# Fitting an antibody to a PqqD family protein

A histidine in a loop of the target, a PqqD family protein from Coprococcus catus, meets both chains of the starting antibody Fv. Nearby helices offer tyrosines and aliphatic side chains, bordered by charges. All structures and binding effects here are a model's predictions, presumably reasonable but never measured.

Target: MKKIKQFAMKKIADDYILIPRYETAEEMSDVITLSETAAYIYQLVDQCETIAELTEQVSRYYHIDAAVIAADIEETLHQLAAAGLITLSS

Starting design: VH: EVKLEESGAELVRPGASVTLSCAASGYTFVNYNLHWVKQPPVGGLEWIGTLAPVFDKRAYNQNFKGRATLTADKSSSTAYMELRSLTSEDSAVYYCTRQFENEDFDLPVSPFAYWGQGTSVTVSS VL: DIQMTQSPSSLSASLGGKVTITCQSSQDISKYLGWYQHKPGKGPRLLIHYASNLAPDIPSRFSGSGSGRDYSFSISNLEPEDTATYYCLQDDNLPLTFGAGTKLELK

Modelled complex:
Amino acid sequence: MKKIKQFAMKKIADDYILIPRYETAEEMSDVITLSETAAYIYQLVDQCETIAELTEQVSRYYHIDAAVIAADIEETLHQLAAAGLITLSS
Amino acid sequence: EVKLEESGAELVRPGASVTLSCAASGYTFVNYNLHWVKQPPVGGLEWIGTLAPVFDKRAYNQNFKGRATLTADKSSSTAYMELRSLTSEDSAVYYCTRQFENEDFDLPVSPFAYWGQGTSVTVSS
Amino acid sequence: DIQMTQSPSSLSASLGGKVTITCQSSQDISKYLGWYQHKPGKGPRLLIHYASNLAPDIPSRFSGSGSGRDYSFSISNLEPEDTATYYCLQDDNLPLTFGAGTKLELK
């Protein structure tokens, strides 16, 4: 798992805004908004080598058994990948 | 300001059920876990269970599994705990509590950062 | 289940003094431990999280330390409002478990 681009992340109200570090008017118009859960998972991507490791950290954060949330975590990772924020490798 | 407003005191008979509510305000309800904690008249605090609204998932202390049900109404930002088959041992103050936020995501967060005022439940024969 | 052994069960101390309370877990909890203050008629209050980090708006006279199985909590420059029961909580594994508590009285 790897992040695709460098972004500055800022919390605005209830959302997390990802702003590309490179400046163009068109790049600035591509602001990406994440929920808190998606932002937390996104921050873990570079800290974990496997989905299982990431799922264990999310499990501790939410105090819910990893097996109970594993499918939700995988779905979020696929959504982040589809949004072009991460790559999923094996 | 984060606020957790719990329902009023309950006087119930043994064998009955009770449903306690915790109305949350000052934050986005789905973003943070809520927990329920029991304070009996004698003894220490006991965790009952956790509701993770973002996943619609729950965890329960084995001592309460099968008797406690945690639910929520996201449209009203209100969490509920139903406790069934009450005995005198269930007489206690029951708290709802919200996890701490970690804005930098660098540190683990405490599960019990913000607390309601507590709901007193008295089970009398 | 992780058992939390909290000591002492009660203590008395003088204003302006210092007290130390300990918790020992039945297994390594990797600093997943918090300290709480509880006064009658109020909800508990988070003081310390992740073993040593002050919660927002908590005075620095409160402190925590420890790792592995052994954790300490201290209050310096004791004030009258510090009269309360104090609990540790481990949040490393389910079920979440509290210590039995320490009742602090000021003379």
């Amino acid at each position: 798992m790897k992040k695709i681009k460098q972004f500055a992340m800022k919390k605005i109200a209830d959302d997390y805004i990802l702003i590309p570090r490179y400046e163009t008017a068109e790049e600035m118009s591509d602001v990406i908004t994440l929920s808190e859960t998606a932002a937390y998972i996104y921050q873990l991507v570079d800290q974990c080598e496997t989905i299982a490791e990431l799922t264990e950290q999310v499990s501790r954060y939410y105090h819910i058994d990893a097996a109970v949330i594993a499918a939700d975590i995988e779905e979020t990772l696929h959504q982040l990948a589809a949004a072009g924020l991460i790559t999923l490798s094996s | 300001e984060v606020k957790l407003e719990e329902s009023g005191a309950e006087l119930v008979r043994p064998g009955a059920s009770v449903t306690l509510s915790c109305a949350a305000s000052g934050y986005t309800f789905v973003n943070y876990n809520l927990h329920w904690v029991k304070q009996p008249p004698v003894g220490g605090l006991e965790w009952i269970g956790t509701l993770a609204p973002v996943f619609d998932k729950r965890a329960y202390n084995q001592n309460f599994k099968g008797r406690a049900t945690l639910t929520a109404d996201k449209s009203s930002s209100t969490a509920y705990m139903e406790l069934r088959s009450l005995t005198s041992e269930d007489s206690a103050v029951y708290y709802c509590t919200r996890q701490f936020e970690n804005e930098d995501f660098d540190l683990p967060v405490s599960p019990f950062a913000y607390w309601g005022q507590g709901t007193s439940v008295t089970v009398s024969s | 289940d992780i058992q939390m052994t909290q000591s002492p069960s009660s203590l008395s101390a003088s204003l302006g003094g210092k007290v130390t309370i300990t918790c020992q877990s039945s297994q390594d909890i990797s600093k997943y431990l918090g300290w709480y203050q509880h006064k009658p008629g109020k909800g508990p209050r988070l003081l310390i999280h992740y073993a040593s980090n002050l919660a927002p708006d908590i005075p620095s006279r409160f402190s925590g330390s420890g790792s592995g199985r052994d954790y300490s909590f201290s209050i310096s420059n004791l004030e009258p409002e510090d009269t309360a029961t104090y609990y540790c909580l481990q949040d490393d594994n389910l079920p979440l478990t509290f210590g039995a508590g320490t009742k602090l009285e000021l003379k």

Numbering runs sequentially along each chain. Antibody residues are marked heavy-chain or light-chain; unmarked residues are the target's. Each mutant is built on, and compared with, the parent: the best design so far.

## Mutant 1

Does changing heavy-chain valine 30 to arginine, heavy-chain leucine 34 to valine and light-chain leucine 94 to arginine sacrifice binding strength?

Result: No, predicted strength improves, and this becomes the parent. In CDR-L3, light-chain Leu94 touches only His63. Arginine keeps that contact, hydrogen-bonds to the His63 backbone, lies against Ile64 and forms a salt bridge with Asp65. Its length and charge plausibly explain the gain, although heavy-chain Thr50 and Pro111 lose contacts. Neither heavy-chain replacement steadily touches the target, but indirect effects remain possible.

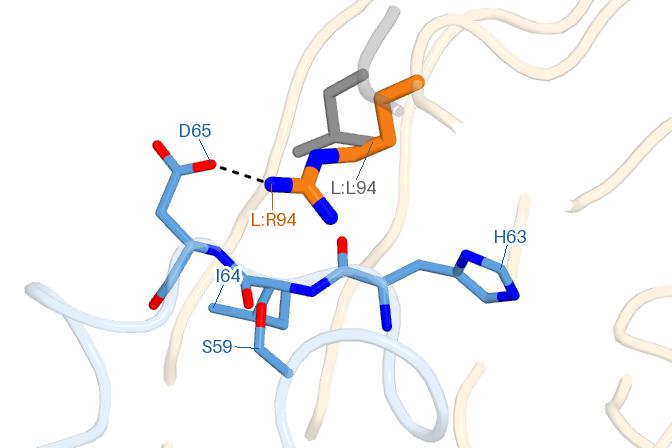
Light-chain leucine 94 to arginine beside His63, Ile64 and Asp65, with the old side chain gray, the new one orange and target residues blue. In every panel, a dashed line is a polar contact in that particular model; the discussion ignores those that don't recur across predictions.

## Mutant 2

Is binding worse or better with heavy-chain lysine 57 to methionine, heavy-chain glutamate 101 to lysine and light-chain aspartate 91 to lysine?

Result: Far worse, the model predicts, and it finds no reliable binding arrangement. In the parent, heavy-chain Lys57 rests on Val68 and pairs with Asp72, a salt bridge methionine cannot make. The charge reversals may also matter: heavy-chain Glu101 lies near Lys11 and Glu36, and light-chain Asp91 against His63.

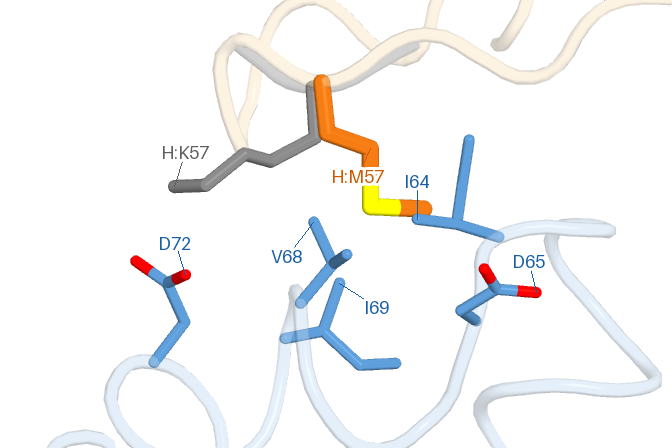
Heavy-chain lysine 57 to methionine, overlaid on the parent's pose, near Val68 and Asp72.

## Mutant 3

Which way do heavy-chain asparagine 31 to serine, heavy-chain phenylalanine 105 to tyrosine and light-chain aspartate 91 to asparagine shift affinity?

Result: Downward; predicted affinity drops steeply, with no trustworthy pose. Heavy-chain Asn31 only grazes Asp14 and Glu36, whereas heavy-chain Phe105 of CDR-H3 nestles among Met9, Tyr16, Ala39, Tyr40 and Gln43. A hydroxyl may suit that largely nonpolar patch poorly, or the lost charge beside His63 may be responsible.

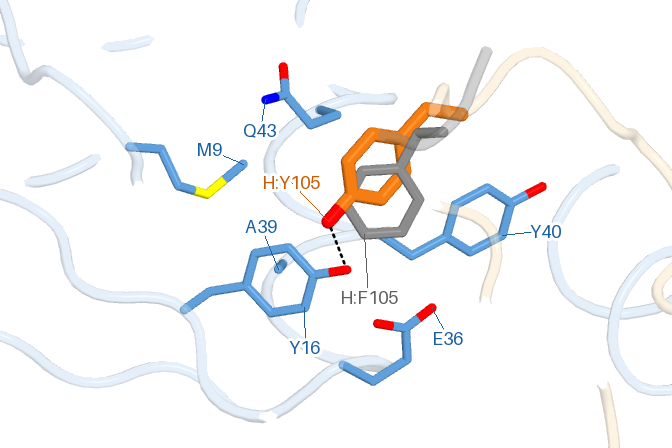
Heavy-chain phenylalanine 105 to tyrosine among Met9, Tyr16, Ala39 and Tyr40.

## Mutant 4

Do the heavy-chain replacements lysine 57 to leucine, asparagine 102 to phenylalanine and phenylalanine 105 to isoleucine cost binding strength?

Result: Yes, a great deal in the prediction, which cannot place the antibody confidently. The parent's heavy-chain Asn102 touches Tyr61 and bonds to Tyr16 through its backbone, which phenylalanine could in principle also do. Losing the lysine's charge or the flat ring at heavy-chain 105 seems likelier to matter.

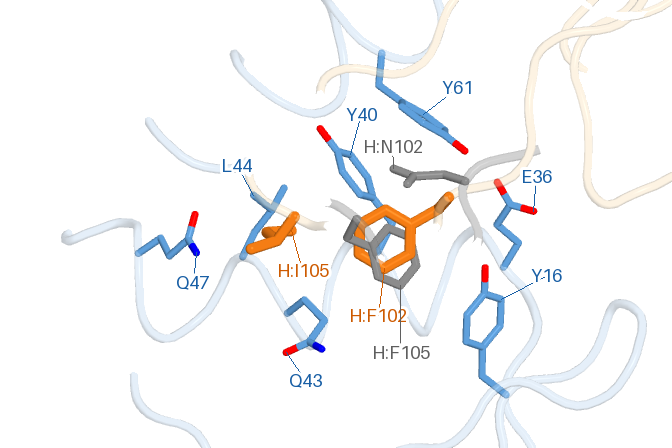
Heavy-chain asparagine 102 to phenylalanine and phenylalanine 105 to isoleucine near Tyr16, Tyr40 and Tyr61.

## Mutant 5

Is binding worse or better with heavy-chain asparagine 33 to isoleucine, heavy-chain lysine 57 to valine and light-chain arginine 94 to histidine?

Result: Predicted binding is much worse, and the pose is uncertain. Isoleucine cannot reproduce heavy-chain Asn33's hydrogen bond to the Tyr62 backbone. Valine and the mostly neutral histidine are poor partners for Asp72 and Asp65. These losses may add up.

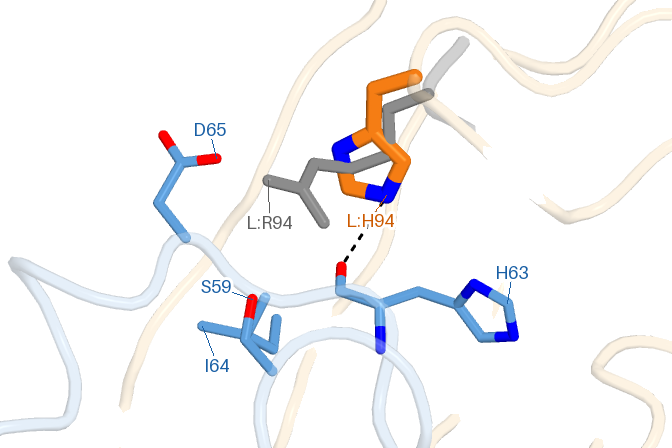
Light-chain arginine 94 to histidine near His63, Ile64 and Asp65.

## Mutant 6

In which direction does affinity move with heavy-chain phenylalanine 105 to tryptophan, light-chain tyrosine 32 to phenylalanine and light-chain aspartate 91 to serine?

Result: Downward; affinity likely drops. Tryptophan keeps the old ring's partners and adds Tyr61, while light-chain Phe32 still meets Arg60. However, serine scarcely reaches His63, and heavy-chain Asn102 loses its bond to Tyr16. Reduced contact with His63, or a loop nudged by the bulkier ring, could explain the decline.

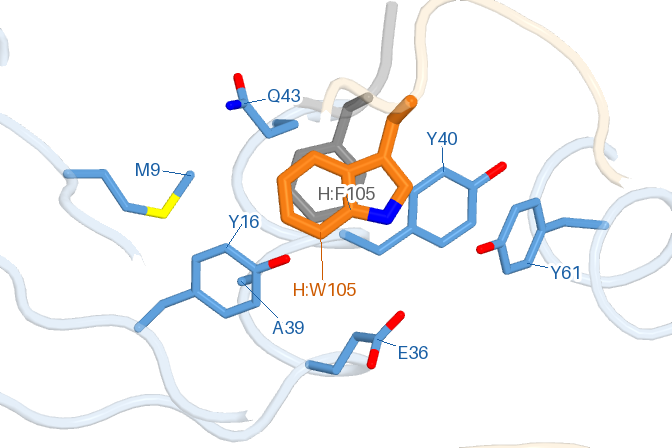
Heavy-chain phenylalanine 105 to tryptophan near Tyr16, Tyr40 and Tyr61.

## Mutant 7

Is strength sacrificed by heavy-chain phenylalanine 105 to glutamate, light-chain aspartate 91 to serine and light-chain arginine 94 to leucine?

Result: Yes, predicted strength falls sharply, and no dependable complex emerges. An acid replaces the ring that covers the Tyr40 patch, the side chain against His63 shrinks, and Asp65 loses its partner. Weakening both patches together is a plausible cause.

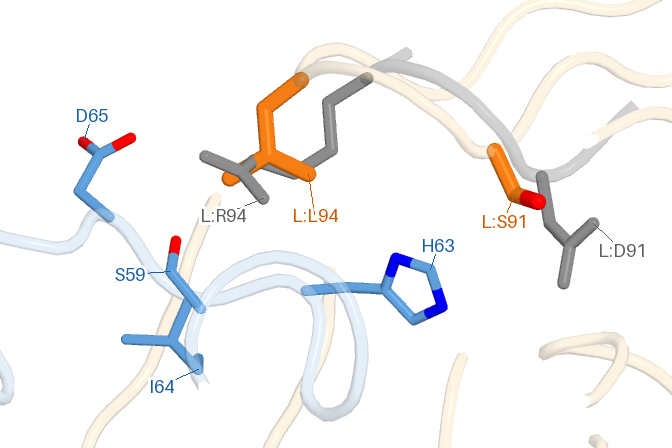
Light-chain arginine 94 to leucine and aspartate 91 to serine beside His63 and Asp65.

## Mutant 8

Is binding worse or better with heavy-chain phenylalanine 105 to serine, light-chain tyrosine 32 to phenylalanine and light-chain aspartate 92 to asparagine?

Result: Far worse by prediction, without a credible pose. The light-chain replacements are modest changes around Arg60, which light-chain Asp92 only brushes in the parent. Serine, too small to cover the Tyr40 patch, is the stronger suspect.

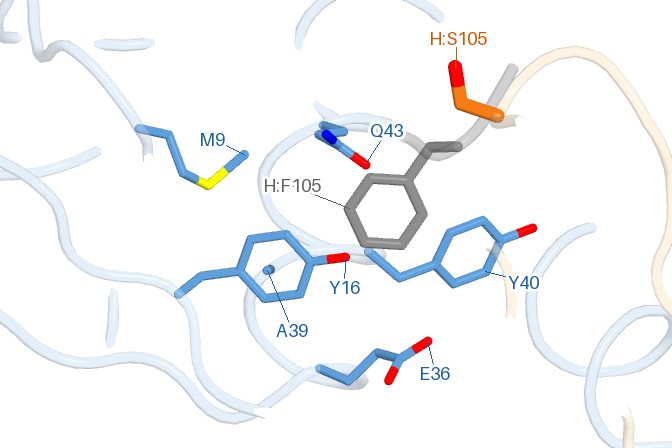
Heavy-chain phenylalanine 105 to serine near Tyr16, Ala39 and Tyr40.

## Mutant 9

Predict how heavy-chain phenylalanine 55 to lysine, heavy-chain asparagine 102 to valine and light-chain aspartate 91 to threonine shift affinity.

Result: Downward; expected affinity plunges, and the placement is unreliable. In CDR-H2, heavy-chain Phe55 packs among Thr37, Val58, Tyr62, Ile69, Asp72 and Ile73. Burying a charge on this mostly hydrophobic surface is probably costly, though the changes beside Tyr61 and His63 may contribute.

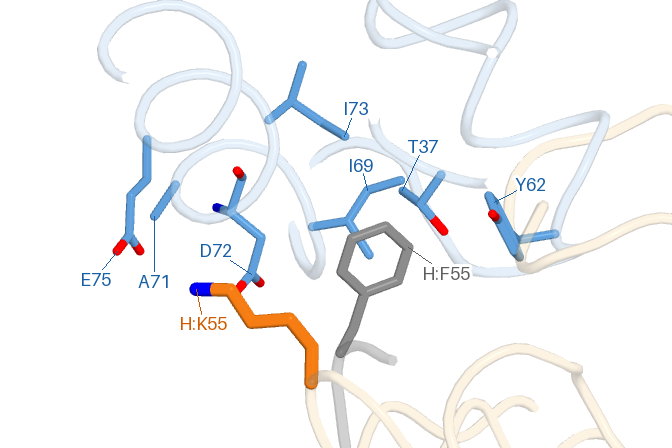
Heavy-chain phenylalanine 55 to lysine, overlaid on the parent's pose, near Tyr62, Ile69 and Asp72.

## Mutant 10

Does changing heavy-chain tyrosine 32 to valine, heavy-chain phenylalanine 100 to alanine and light-chain aspartate 92 to tryptophan sacrifice strength?

Result: No, modelled strength improves, making this the parent. Valine gives up hydrogen bonds to Asp14 and Glu36, and alanine just reaches Tyr61. Tryptophan, whose ring suits an arginine's flat face, lies against Arg60 and bonds to it through the backbone. Heavy-chain His35 now meets His63, and heavy-chain Gln99 bonds to the Tyr61 backbone.

A closer fit along Arg60 to His63 may outweigh the costs. These include the Asp72 salt bridge, light-chain Arg94's hydrogen bond to His63, and heavy-chain Glu101 approaching the like-charged Glu36.

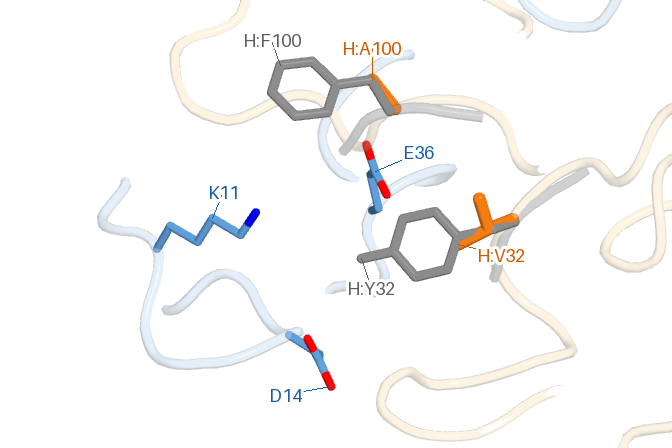
Heavy-chain tyrosine 32 to valine and phenylalanine 100 to alanine near Asp14 and Glu36.

## Mutant 11

Is binding worse or better with heavy-chain glutamate 103 to isoleucine, light-chain tyrosine 32 to phenylalanine and light-chain aspartate 91 to threonine?

Result: Much worse in the model, which settles on no convincing pose. Heavy-chain Glu103 only skims Lys11 and Tyr16, and phenylalanine retains a ring for Arg60. Suspicion falls on removing the acid beside His63, a recurring feature of weaker mutants.

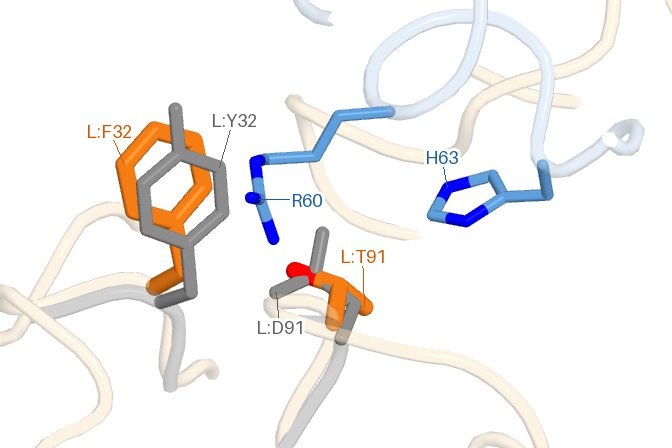
Light-chain tyrosine 32 to phenylalanine and aspartate 91 to threonine, overlaid on the parent's pose, beside Arg60 and His63.

## Mutant 12

Which way does affinity shift with heavy-chain threonine 28 to asparagine, heavy-chain asparagine 102 to lysine and light-chain arginine 94 to asparagine?

Result: Neither direction; affinity is likely about unchanged, so the parent stays. Heavy-chain Asn28 keeps the hydrogen bond to Asp14. Lysine lies along Tyr40 and Tyr61 but loses backbone bonds to Tyr16 and Glu36. Light-chain Asn94 exchanges the Asp65 salt bridge for a bond to the His63 backbone, suggesting that the bridge is replaceable.

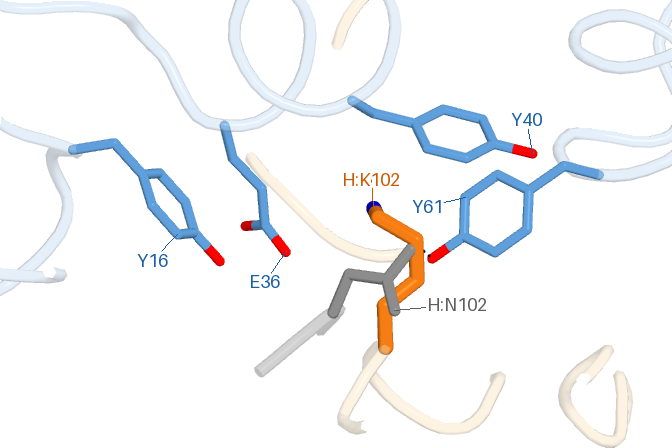
Heavy-chain asparagine 102 to lysine near Tyr40 and Tyr61.

## Mutant 13

Do heavy-chain arginine 58 to glutamine, heavy-chain asparagine 102 to tyrosine and light-chain asparagine 93 to arginine cost strength?

Result: No, predicted strength is roughly preserved, and the parent is retained. Glutamine grazes Ile64 as arginine does. Tyrosine packs against Glu36, Tyr40 and Tyr61, but heavy-chain Phe105 loses Met9, Tyr16 and Ala39. Light-chain Arg93 puts a like charge near Arg60 in place of a hydrogen bond. Gains and losses seem to cancel.

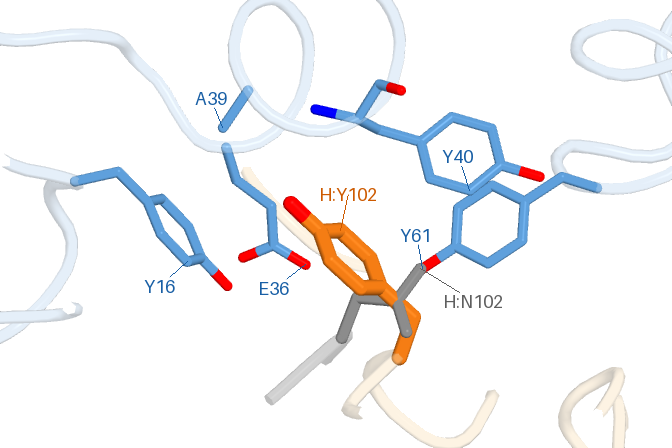
Heavy-chain asparagine 102 to tyrosine beside Glu36, Tyr40 and Tyr61.

## Mutant 14

Is binding worse or better with heavy-chain valine 32 to isoleucine, heavy-chain valine 54 to alanine and light-chain tyrosine 32 to glutamate?

Result: Neither; predicted binding is about the same, and the parent stands. Alanine keeps Tyr62 but loses Thr37. Isoleucine and glutamate lose touch with Glu36 and Arg60, respectively. Those contacts may be minor, or offset as heavy-chain Glu101 no longer crowds Glu36.

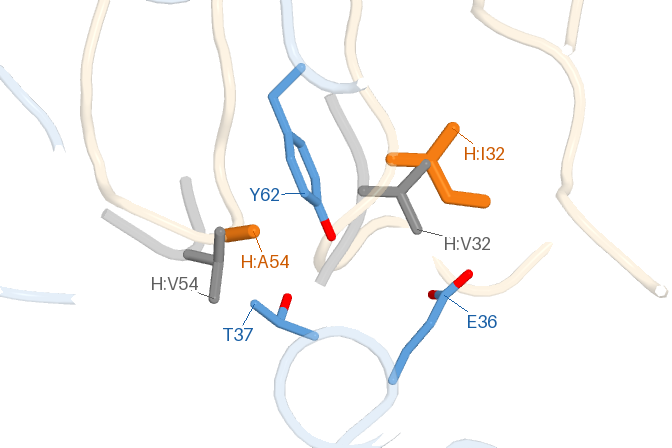
Heavy-chain valine 54 to alanine and valine 32 to isoleucine near Glu36, Thr37 and Tyr62.

## Mutant 15

Predict the shift in affinity from the heavy-chain replacements arginine 58 to lysine, asparagine 102 to aspartate and phenylalanine 105 to glutamate.

Result: Downward; affinity likely drops. Lysine still brushes Ile64, and aspartate sits against Tyr40 and Tyr61. Glutamate hydrogen-bonds to Gln43 but abandons Met9, Tyr16, Ala39 and Tyr40. The polar contact probably cannot repay the lost ring packing.

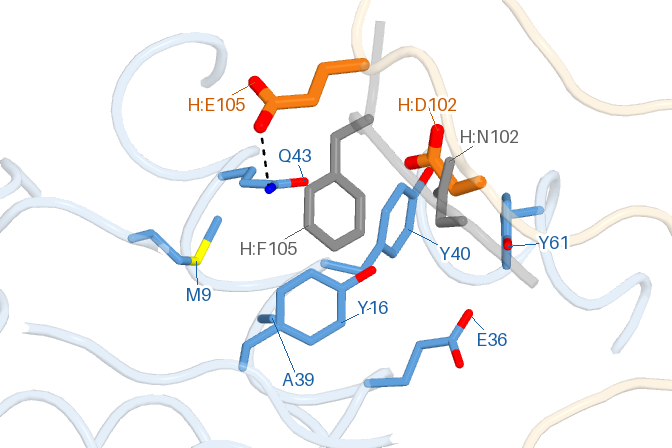
Heavy-chain asparagine 102 to aspartate and phenylalanine 105 to glutamate near Tyr40, Gln43 and Tyr61.

## Mutant 16

Is strength sacrificed by heavy-chain threonine 28 to asparagine, heavy-chain leucine 107 to glutamate and light-chain asparagine 93 to lysine?

Result: No, computed strength improves, and this becomes the parent. Asparagine touches Asp14 without threonine's hydrogen bond, lysine loses the bond to Arg60, and heavy-chain 107 has no steady contact before or after. Heavy-chain Asn31 and Glu103 settle against Glu36 and Lys11, respectively, but the contacts do not clearly explain the gain.

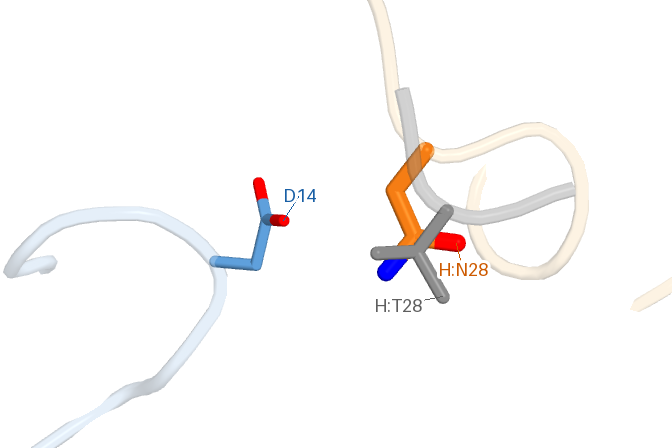
Heavy-chain threonine 28 to asparagine beside Asp14.

## Mutant 17

Is binding worse or better with heavy-chain asparagine 28 to histidine, heavy-chain threonine 50 to leucine and light-chain aspartate 91 to threonine?

Result: Far worse, the model suggests, with no secure pose. Histidine alters the contact with Asp14. Heavy-chain Thr50 lightly touches Tyr62, His63 and Ile64, so leucine may crowd them, while His63 again loses its neighbouring acid.

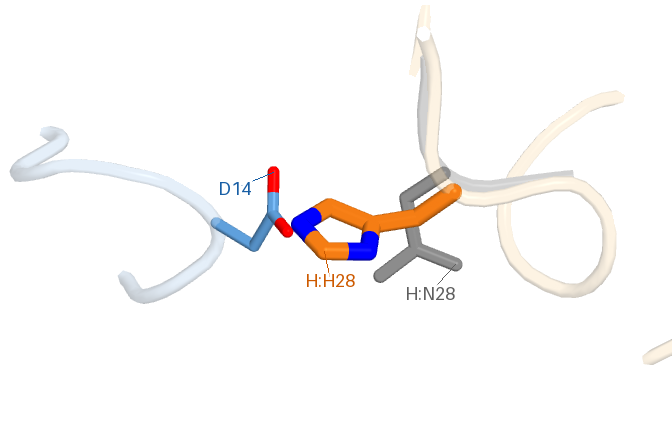
Heavy-chain asparagine 28 to histidine, overlaid on the parent's pose, beside Asp14.

## What the target favors

Mutant 16, which carries forward the replacements of mutants 1 and 10, is the best overall. Its predicted binding is far better than the starting design's, with moderate confidence in the interface.

Final design: VH: EVKLEESGAELVRPGASVTLSCAASGYNFRNVNVHWVKQPPVGGLEWIGTLAPVFDKRAYNQNFKGRATLTADKSSSTAYMELRSLTSEDSAVYYCTRQAENEDFDEPVSPFAYWGQGTSVTVSS VL: DIQMTQSPSSLSASLGGKVTITCQSSQDISKYLGWYQHKPGKGPRLLIHYASNLAPDIPSRFSGSGSGRDYSFSISNLEPEDTATYYCLQDWKRPLTFGAGTKLELK

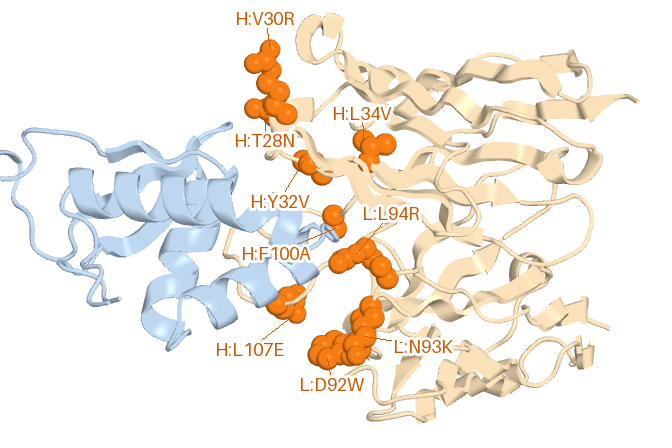
The final complex, target pale blue and antibody pale orange, with side chains that differ from the start as orange spheres.

The predictions favor phenylalanine at heavy-chain 55, against Tyr62 and Ile69, and at heavy-chain 105, against Tyr16 and Tyr40. Along Arg60 to Asp65, they favor light-chain Asp91 beside His63, Trp92 on Arg60, and a hydrogen-bond donor at light-chain 94, such as arginine reaching Asp65. Heavy-chain Asn33 and Gln99 supply polar side chains for the target's backbone.

Heavy-chain 54, 58 and 102 tolerate some variation. The predictions discourage replacing light-chain Asp91, putting small or charged residues in place of either phenylalanine, and making heavy-chain Lys57 hydrophobic, even though its salt bridge appears dispensable. Because no replacement is tested alone, each preference remains an inference.